A tyrosine sits amid the binding site on this HTH-type transcriptional regulator from Paenibacillus, offering both a ring to pack against and a hydroxyl that hydrogen-bonds to the binder's backbone. Around it lies a largely helical surface of hydrophobic and charged side chains. The binder is a 71-residue minibinder with three helices. All structures and effects on binding described here come from computational prediction, not from laboratory measurement.

Target sequence: MGSAEFDSFLAKLTEKMARMFQEAGSSPLVGRIYALLICSPEPVSLQDMSEKLGVTKAAVSIQVRLLESYGLCAKLARGKDRKDYYCIPDDHLQVTMGNVRQRLNTECESIEDTLNNIPKRDGLTPEERVMLTVLEQRYTEMLAFYRIMFRRLEGIEEETGRLIAEMREKRGKPES

Starting binder sequence: DPNRVYSLSEILEVGDRLFRVASRKGFPPFVASVLLQSAREFIANVLSPRRDAVRRRVVRRFERLIERLEE

Predicted structure:
Amino acid sequence: MGSAEFDSFLAKLTEKMARMFQEAGSSPLVGRIYALLICSPEPVSLQDMSEKLGVTKAAVSIQVRLLESYGLCAKLARGKDRKDYYCIPDDHLQVTMGNVRQRLNTECESIEDTLNNIPKRDGLTPEERVMLTVLEQRYTEMLAFYRIMFRRLEGIEEETGRLIAEMREKRGKPES
Amino acid sequence: DPNRVYSLSEILEVGDRLFRVASRKGFPPFVASVLLQSAREFIANVLSPRRDAVRRRVVRRFERLIERLEE
């Protein structure tokens, strides 16, 4: 496999990631930053991202912070060079999934609170009763959706953790 | 159909398909983030006349991501 073939592979992966982020409602640049970080064995500075992606450092700074807020990368503590570095940490997947689960749980609690505080129907007009019935139905549907997503994310976290452990065991020797 | 109304069951079915494809192709954290953002979009519009349009947009998003991942 030659160098040109490898460069073509990386370009294809990077553009696929850019399109996926765009289709998800984010930006192509966030996707290109994610691809860069995934493919980088060492932390990447904002300056390096700017140079490698051909965009201003300011633009990279904004977009990598979005990626971090999604839980998809981590910012490292500054060293003596006072540069900001970002990476994909070893436990990144589990931390990302945990953050998503916590946010989903918070949303579920909000929906349940609303459902639990629906007023008693005594003294309401017929129109108000119909409105509350529709609200209850819609919130119940949303709660069901969130609960299914929560269960699926728990499955992913468990399966991924187990697979990584298996891969490390197969790769390592007793002193590894 | 630009006027189709999607049930919650239909949305969950497409989401489940996206999840399975993402698991095979190695992008579970990205898809989890997409699912979370889509759920928050539903909440913001649950009482809105845009509710059905939001459901259609989310289904199309999931379908496009499935297509992209299967390339």

Mutations are always in the binder. Each mutant is compared with the parent sequence, meaning the best design up to that point.

## Mutant 1: R40P and L65F

Is the R40P, L65F mutant a predicted improvement over the parent sequence?

Prediction: No, it is a step backward. In the parent, binder R40 forms a salt bridge with target E107, and binder L65 rests on target M20. The mutant cannot be placed reliably on the target. Proline may disrupt the second helix, though the two mutations are not tested separately. Neither is kept.

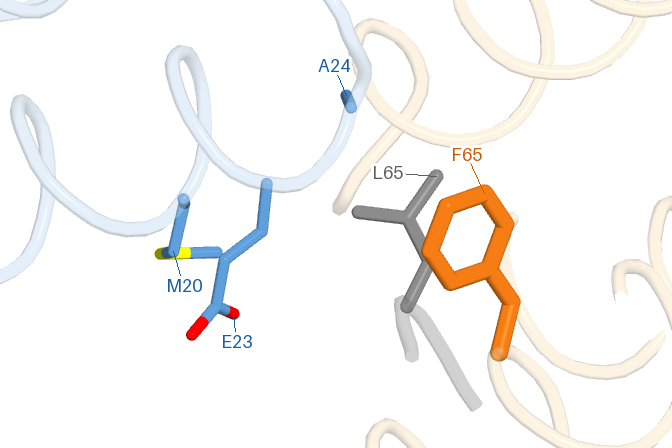
L65F beside target M20, E23 and A24, with the old side chain in gray, the new one in orange and target residues in blue. Only one of the repeated predictions is pictured each time, with dashes for its possible hydrogen bonds; the text counts only contacts that most of the models share.

## Mutant 2: F42L

True or false: F42L strengthens predicted binding.

Prediction: True, binding improves. Both side chains lie against target F145 from the second helix. Elsewhere, binder L8 shifts from target F145 to M142, and binder R51 and R55 lose their salt bridges to target E141. The smaller leucine may let this hydrophobic patch settle more comfortably. F42L joins the parent sequence.

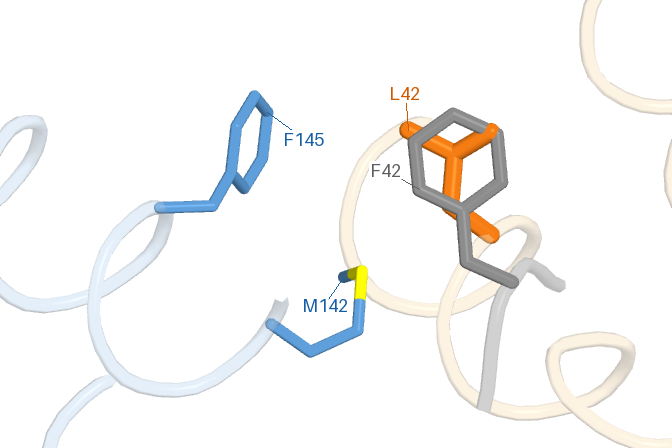
F42L with target M142 and F145.

## Mutant 3: P29R and L36Q

Do P29R and L36Q together weaken or strengthen the binder's modelled grip?

Prediction: They weaken it greatly. Binder P29 ordinarily touches target H92, L93 and T96, while binder L36 fits against target V100, R103 and L104. The mutant has no dependable bound arrangement. Putting polar groups on two largely nonpolar patches is a likely cause, and both mutations are dropped.

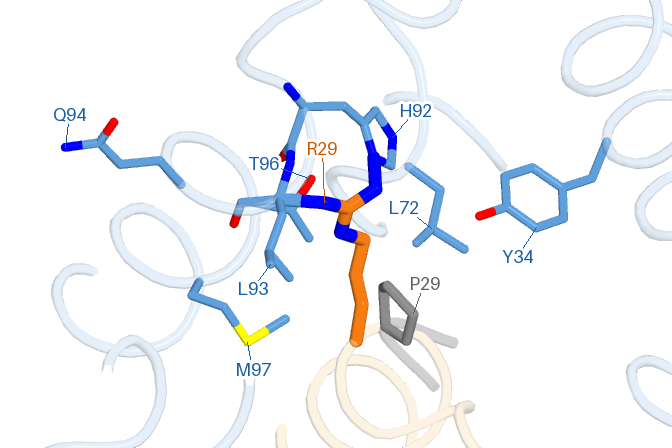
P29R among target residues including H92, L93 and T96.

## Mutant 4: V34M and R61E

Would you expect V34M with R61E to help the binder engage the target?

Prediction: No, the pair should hinder engagement severely. In the parent, binder V34 only grazes target A24, whereas binder R61 leans on that alanine and hydrogen-bonds to its backbone. The mutant's position is too uncertain to assign contacts. Crowding by methionine or the charge reversal could be responsible. The parent stands.

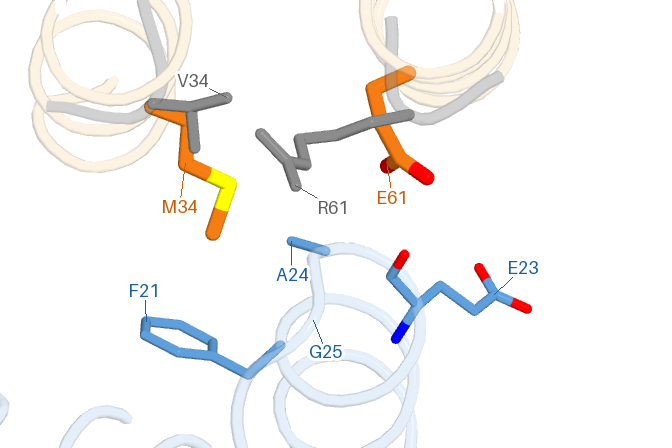
V34M and R61E near target F21, E23, A24 and G25.

## Mutant 5: A39I

Briefly, what does A39I do to predicted binding?

Prediction: It has essentially no effect. Isoleucine meets target Y146, the tyrosine amid the site, and M149, just as alanine does. This spot on the second helix seems to accept extra bulk without rewarding it, so alanine stays.

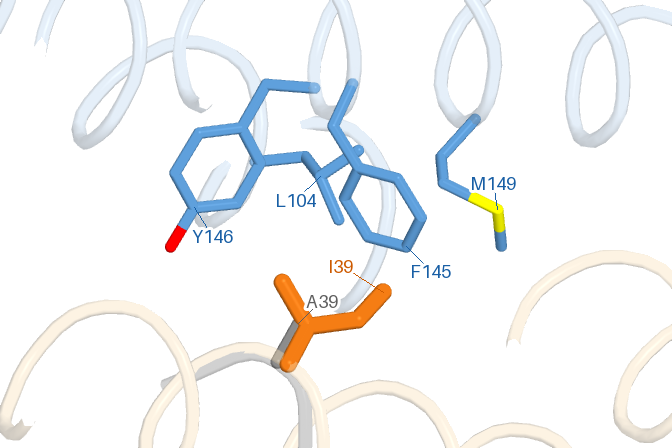
A39I with target L104, F145, Y146 and M149.

## Mutant 6: I43R

Is I43R expected to bind better than the parent sequence?

Prediction: Yes, it is a large improvement. Near the end of the second helix, arginine preserves isoleucine's contacts with target I111, M142 and Y146, and adds a salt bridge to target E107 and a hydrogen bond to target S110. Other packing shifts too, with binder L8 regaining target F145. The position borders both hydrophobic and polar surface, so a polar side chain may suit it better than branched, nonpolar isoleucine. I43R is carried forward.

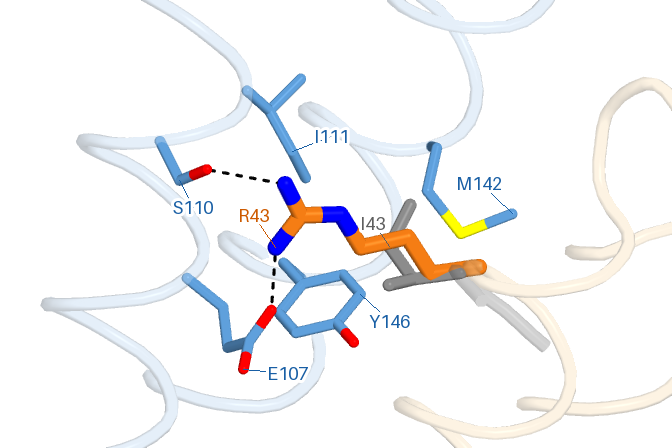
I43R with target E107, S110, I111, M142 and Y146.

## Mutant 7: R68I

True or false: R68I strengthens computed binding.

Prediction: False; binding is essentially unchanged. On the third helix, arginine pairs with target E23 but sits near the like charge of target R19. Isoleucine instead packs against target K16, R19, M20 and E23. The gains and the lost salt bridge may cancel, and the parent is retained.

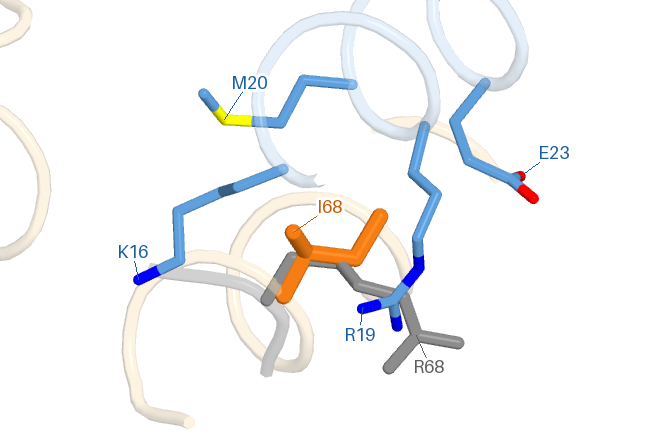
R68I with target K16, R19, M20 and E23.

## Mutant 8: S23Q

Does S23Q loosen or tighten the predicted grip?

Prediction: Neither, the grip is about the same. Serine on the first helix just brushes target I156 and T160, while the longer glutamine hydrogen-bonds to target E159. Such a bond may be worth little where water competes for it. Serine stays.

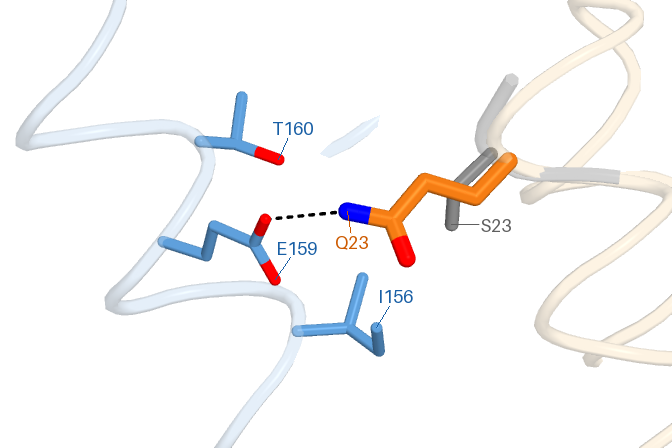
S23Q with target I156, E159 and T160.

## Mutant 9: F27A and R40M

Would you expect F27A with R40M to aid engagement?

Prediction: No, engagement seems unaffected. Binder F27 covers target M17 and M20, whereas alanine scarcely reaches M20. At binder position 40, methionine gives up the salt bridge to target E107, avoids repulsion from target R103 and packs against both. The mutations may each be minor or may offset one another. Neither is adopted.

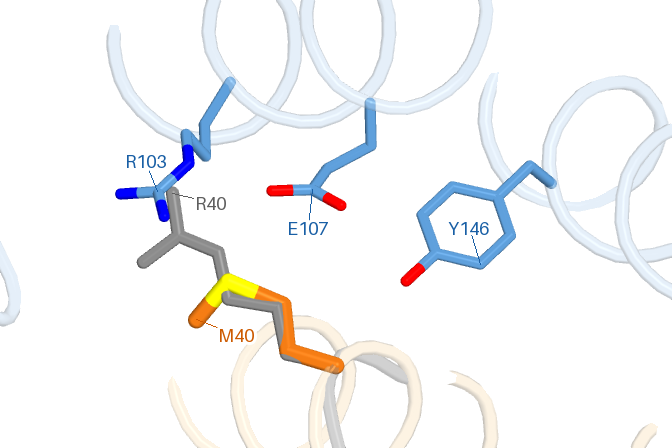
R40M with target R103, E107 and Y146.

## Mutant 10: E13W and P29L

In short, how do E13W and P29L affect modelled binding?

Prediction: They impair it. Binder E13 has a marginal contact with target R152, and tryptophan finds no lasting partner. Leucine at binder position 29 keeps proline's contacts with target H92, L93 and T96 and adds M97, but binder F19 and P28 lose target M97 and L93, respectively. Leucine may displace its neighbours, though the tryptophan could also contribute. Both are discarded.

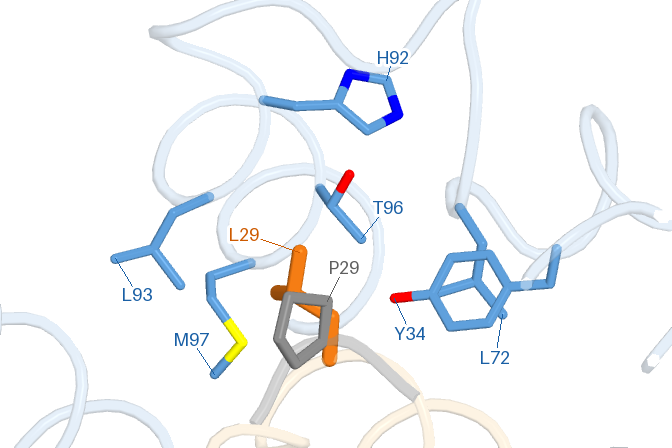
P29L among target residues including H92, L93, T96 and M97.

## Mutant 11: L8F

Does L8F improve on the parent sequence in predicted binding?

Prediction: No, it is a large step backward. Phenylalanine on the first helix touches target E141, M142 and F145, as leucine does. Binder D16 stops packing against target R152, and binder V34 picks up target A24. These contacts do not explain so large a loss, although the bigger ring may nudge the helix out of place. Leucine stays.

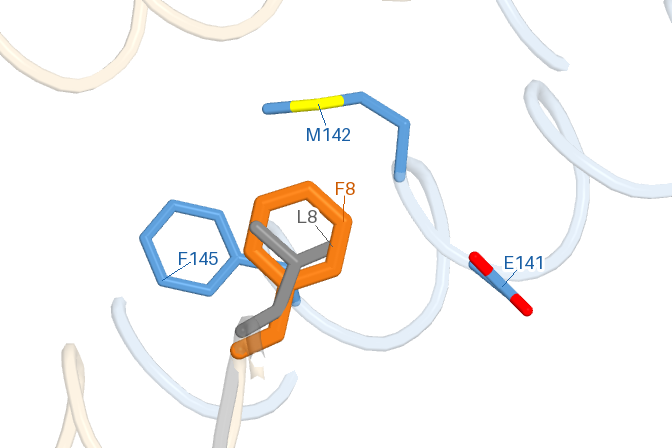
L8F with target E141, M142 and F145.

## Mutant 12: P28V and R68I

True or false: P28V with R68I strengthens predicted binding.

Prediction: True, binding improves. Valine, early in the second helix, touches target L93 as proline does, and binder I68 again trades a salt bridge for packing on target K16, R19, M20 and E23. Since R68I alone is neutral on this same parent, the gain appears to need P28V, by itself or in combination. Valine's contacts do not show why, but it may relax the local backbone. Both mutations enter the parent sequence.

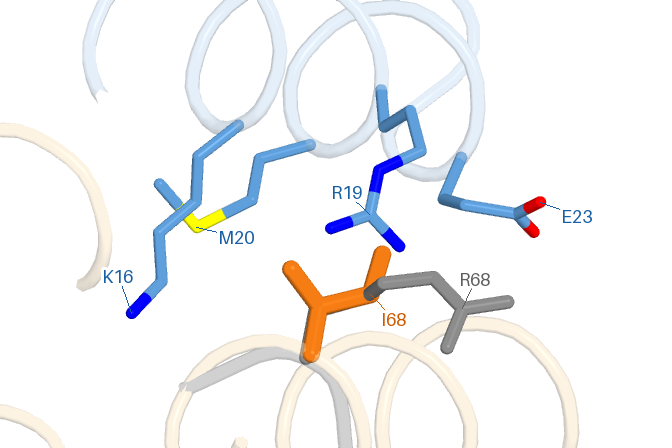
R68I beside target K16, R19, M20 and E23.

## Mutant 13: S23Q

On this parent sequence, does S23Q weaken or strengthen the computed grip?

Prediction: Neither, it is essentially unchanged. Serine has no consistent contact here, and glutamine now hydrogen-bonds to target T160. Once more an added polar contact seems to bring little, and serine is retained.

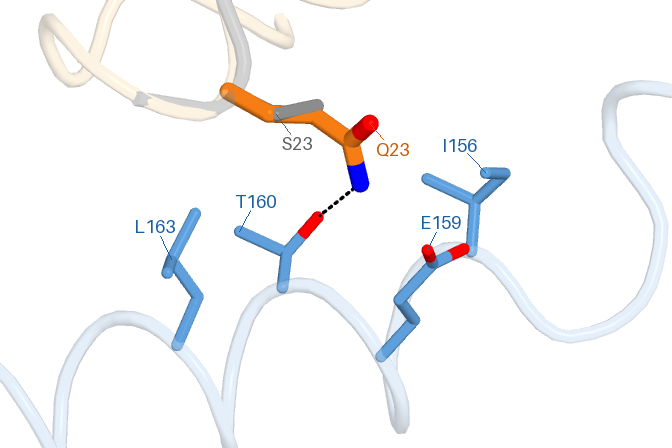
S23Q with target I156, E159, T160 and L163.

## Mutant 14: F30N and R55S

Would you expect F30N with R55S to help engagement?

Prediction: No, they should hinder it. Binder F30 lies against target M20 and F21, and asparagine leaves both for target Y34. Binder position 55 has no stable target contact with either side chain. Losing the aromatic packing is therefore the likelier cause, though no mutant isolates it. The parent is unchanged.

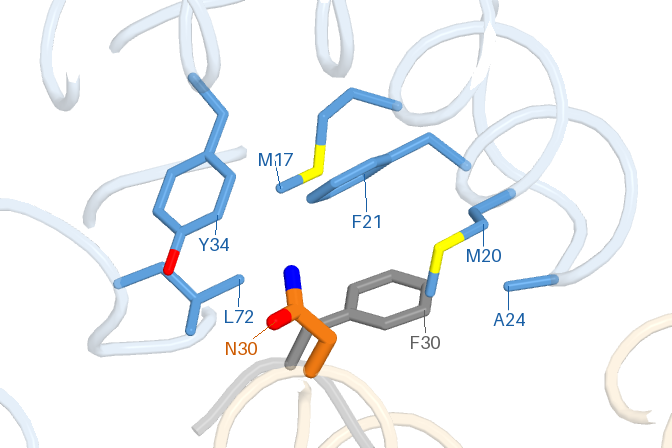
F30N among target residues including M20, F21 and Y34.

## Mutant 15: R61I

Briefly, what does R61I mean for predicted binding?

Prediction: There is no appreciable effect. Isoleucine on the third helix rests on target A24 as arginine does, suggesting that this contact needs no positive charge. The mutation is not carried forward.

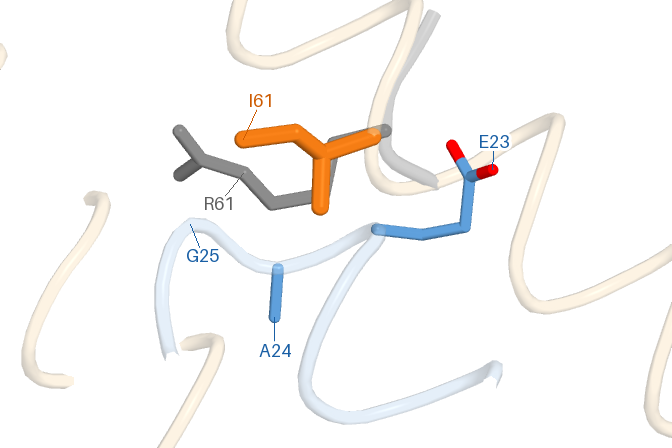
R61I with target E23, A24 and G25.

## Mutant 16: R40W

Is R40W a computed improvement over the parent sequence?

Prediction: No, it is on par. Tryptophan loses arginine's packing and salt bridge with target E107, but also removes a positive charge near target R103, which may compensate. The binder's backbone hydrogen bond to target Y146 persists. Arginine stays.

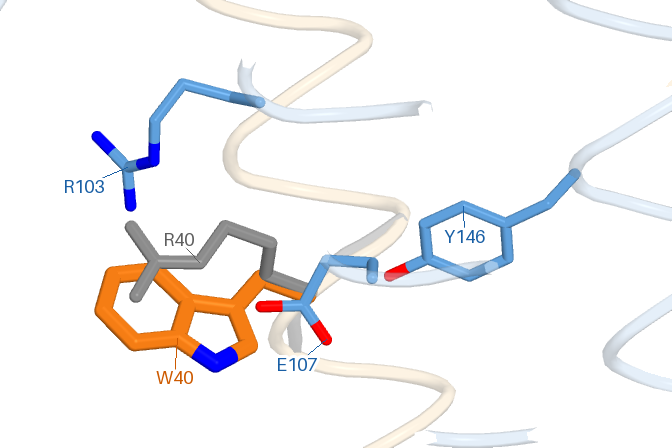
R40W with target R103, E107 and Y146.

## Mutant 17: R61V

True or false: R61V strengthens modelled binding.

Prediction: False; binding is much the same. Arginine packs against target A24, while valine only skims target E23 and A24. Binder S33 also loses its hydrogen bond to the backbone of target Y70. Neither contact appears essential, and the parent stands.

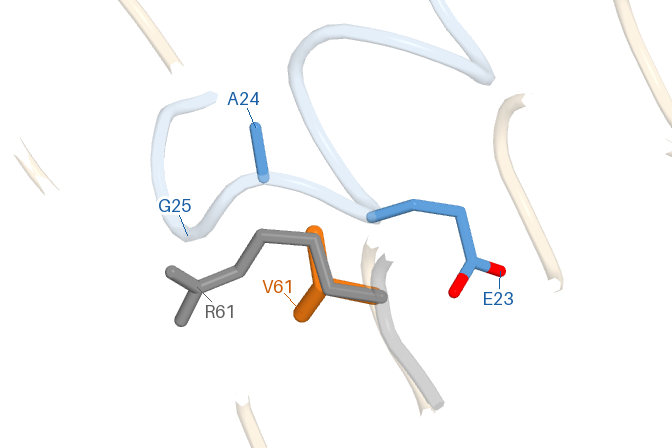
R61V with target E23, A24 and G25.

## Mutant 18: R43S

Does R43S weaken or strengthen the predicted grip?

Prediction: Neither, the grip is essentially unchanged. Serine still touches target M142 and Y146 but lacks arginine's contacts with target E107, S110 and I111. Meanwhile, binder L42 gains target M142 and binder F30 gains target A24. The benefit of I43R may thus owe more to replacing isoleucine than to the salt bridge, or this repacking may make up the difference. Arginine is kept.

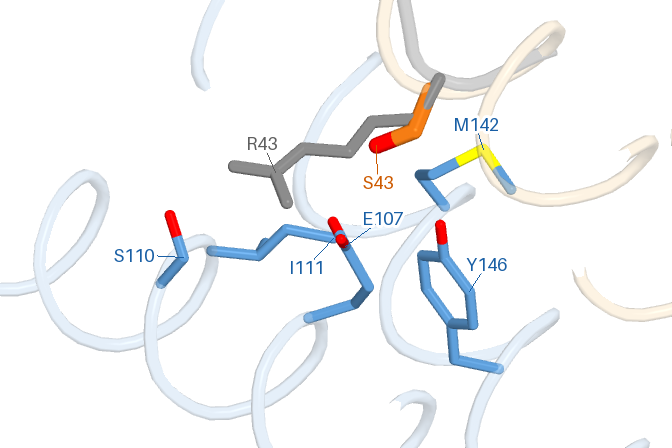
R43S with target E107, S110, I111, M142 and Y146.

## The resulting design

The best design in the series carries P28V, F42L, I43R and R68I. It is predicted to bind far better than the start, with a confidently modelled interface.

Final binder sequence: DPNRVYSLSEILEVGDRLFRVASRKGFVPFVASVLLQSARELRANVLSPRRDAVRRRVVRRFERLIEILEE

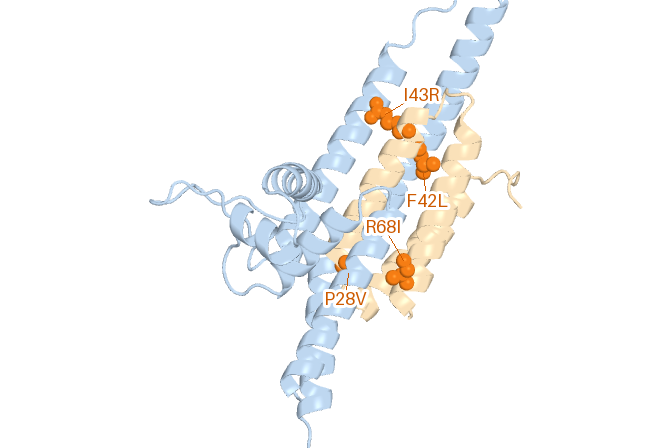
The whole final complex, with the target in pale blue, the binder in pale orange and side chains that differ from the start as orange spheres.

## What this target wants

The predictions favor broad hydrophobic contact from all three binder helices. Binder L8, L12 and L42 gather around target F145, with leucine preferred over phenylalanine at both 8 and 42. Along the second helix, binder P29 meets target H92, L93 and T96, binder F30 covers target M20 and F21, and binder L36 fits against target V100 and L104. Valine at binder position 28 is favored together with isoleucine at 68, which joins binder L65 and L69 on target M20.

Around target Y146, the predictions favor a polar residue over isoleucine at binder position 43, where arginine and serine fare alike. Position 39 accepts alanine or isoleucine, and position 40 accepts several large side chains. Glutamine at binder position 23 and aliphatic residues at 61 bring no computed gain.

The clearest single mutation to avoid is L8F. Evidence from paired mutations is less certain, but it argues against proline at binder position 40, polar replacements at 30 and 36, larger residues at 29, and V34M combined with R61E.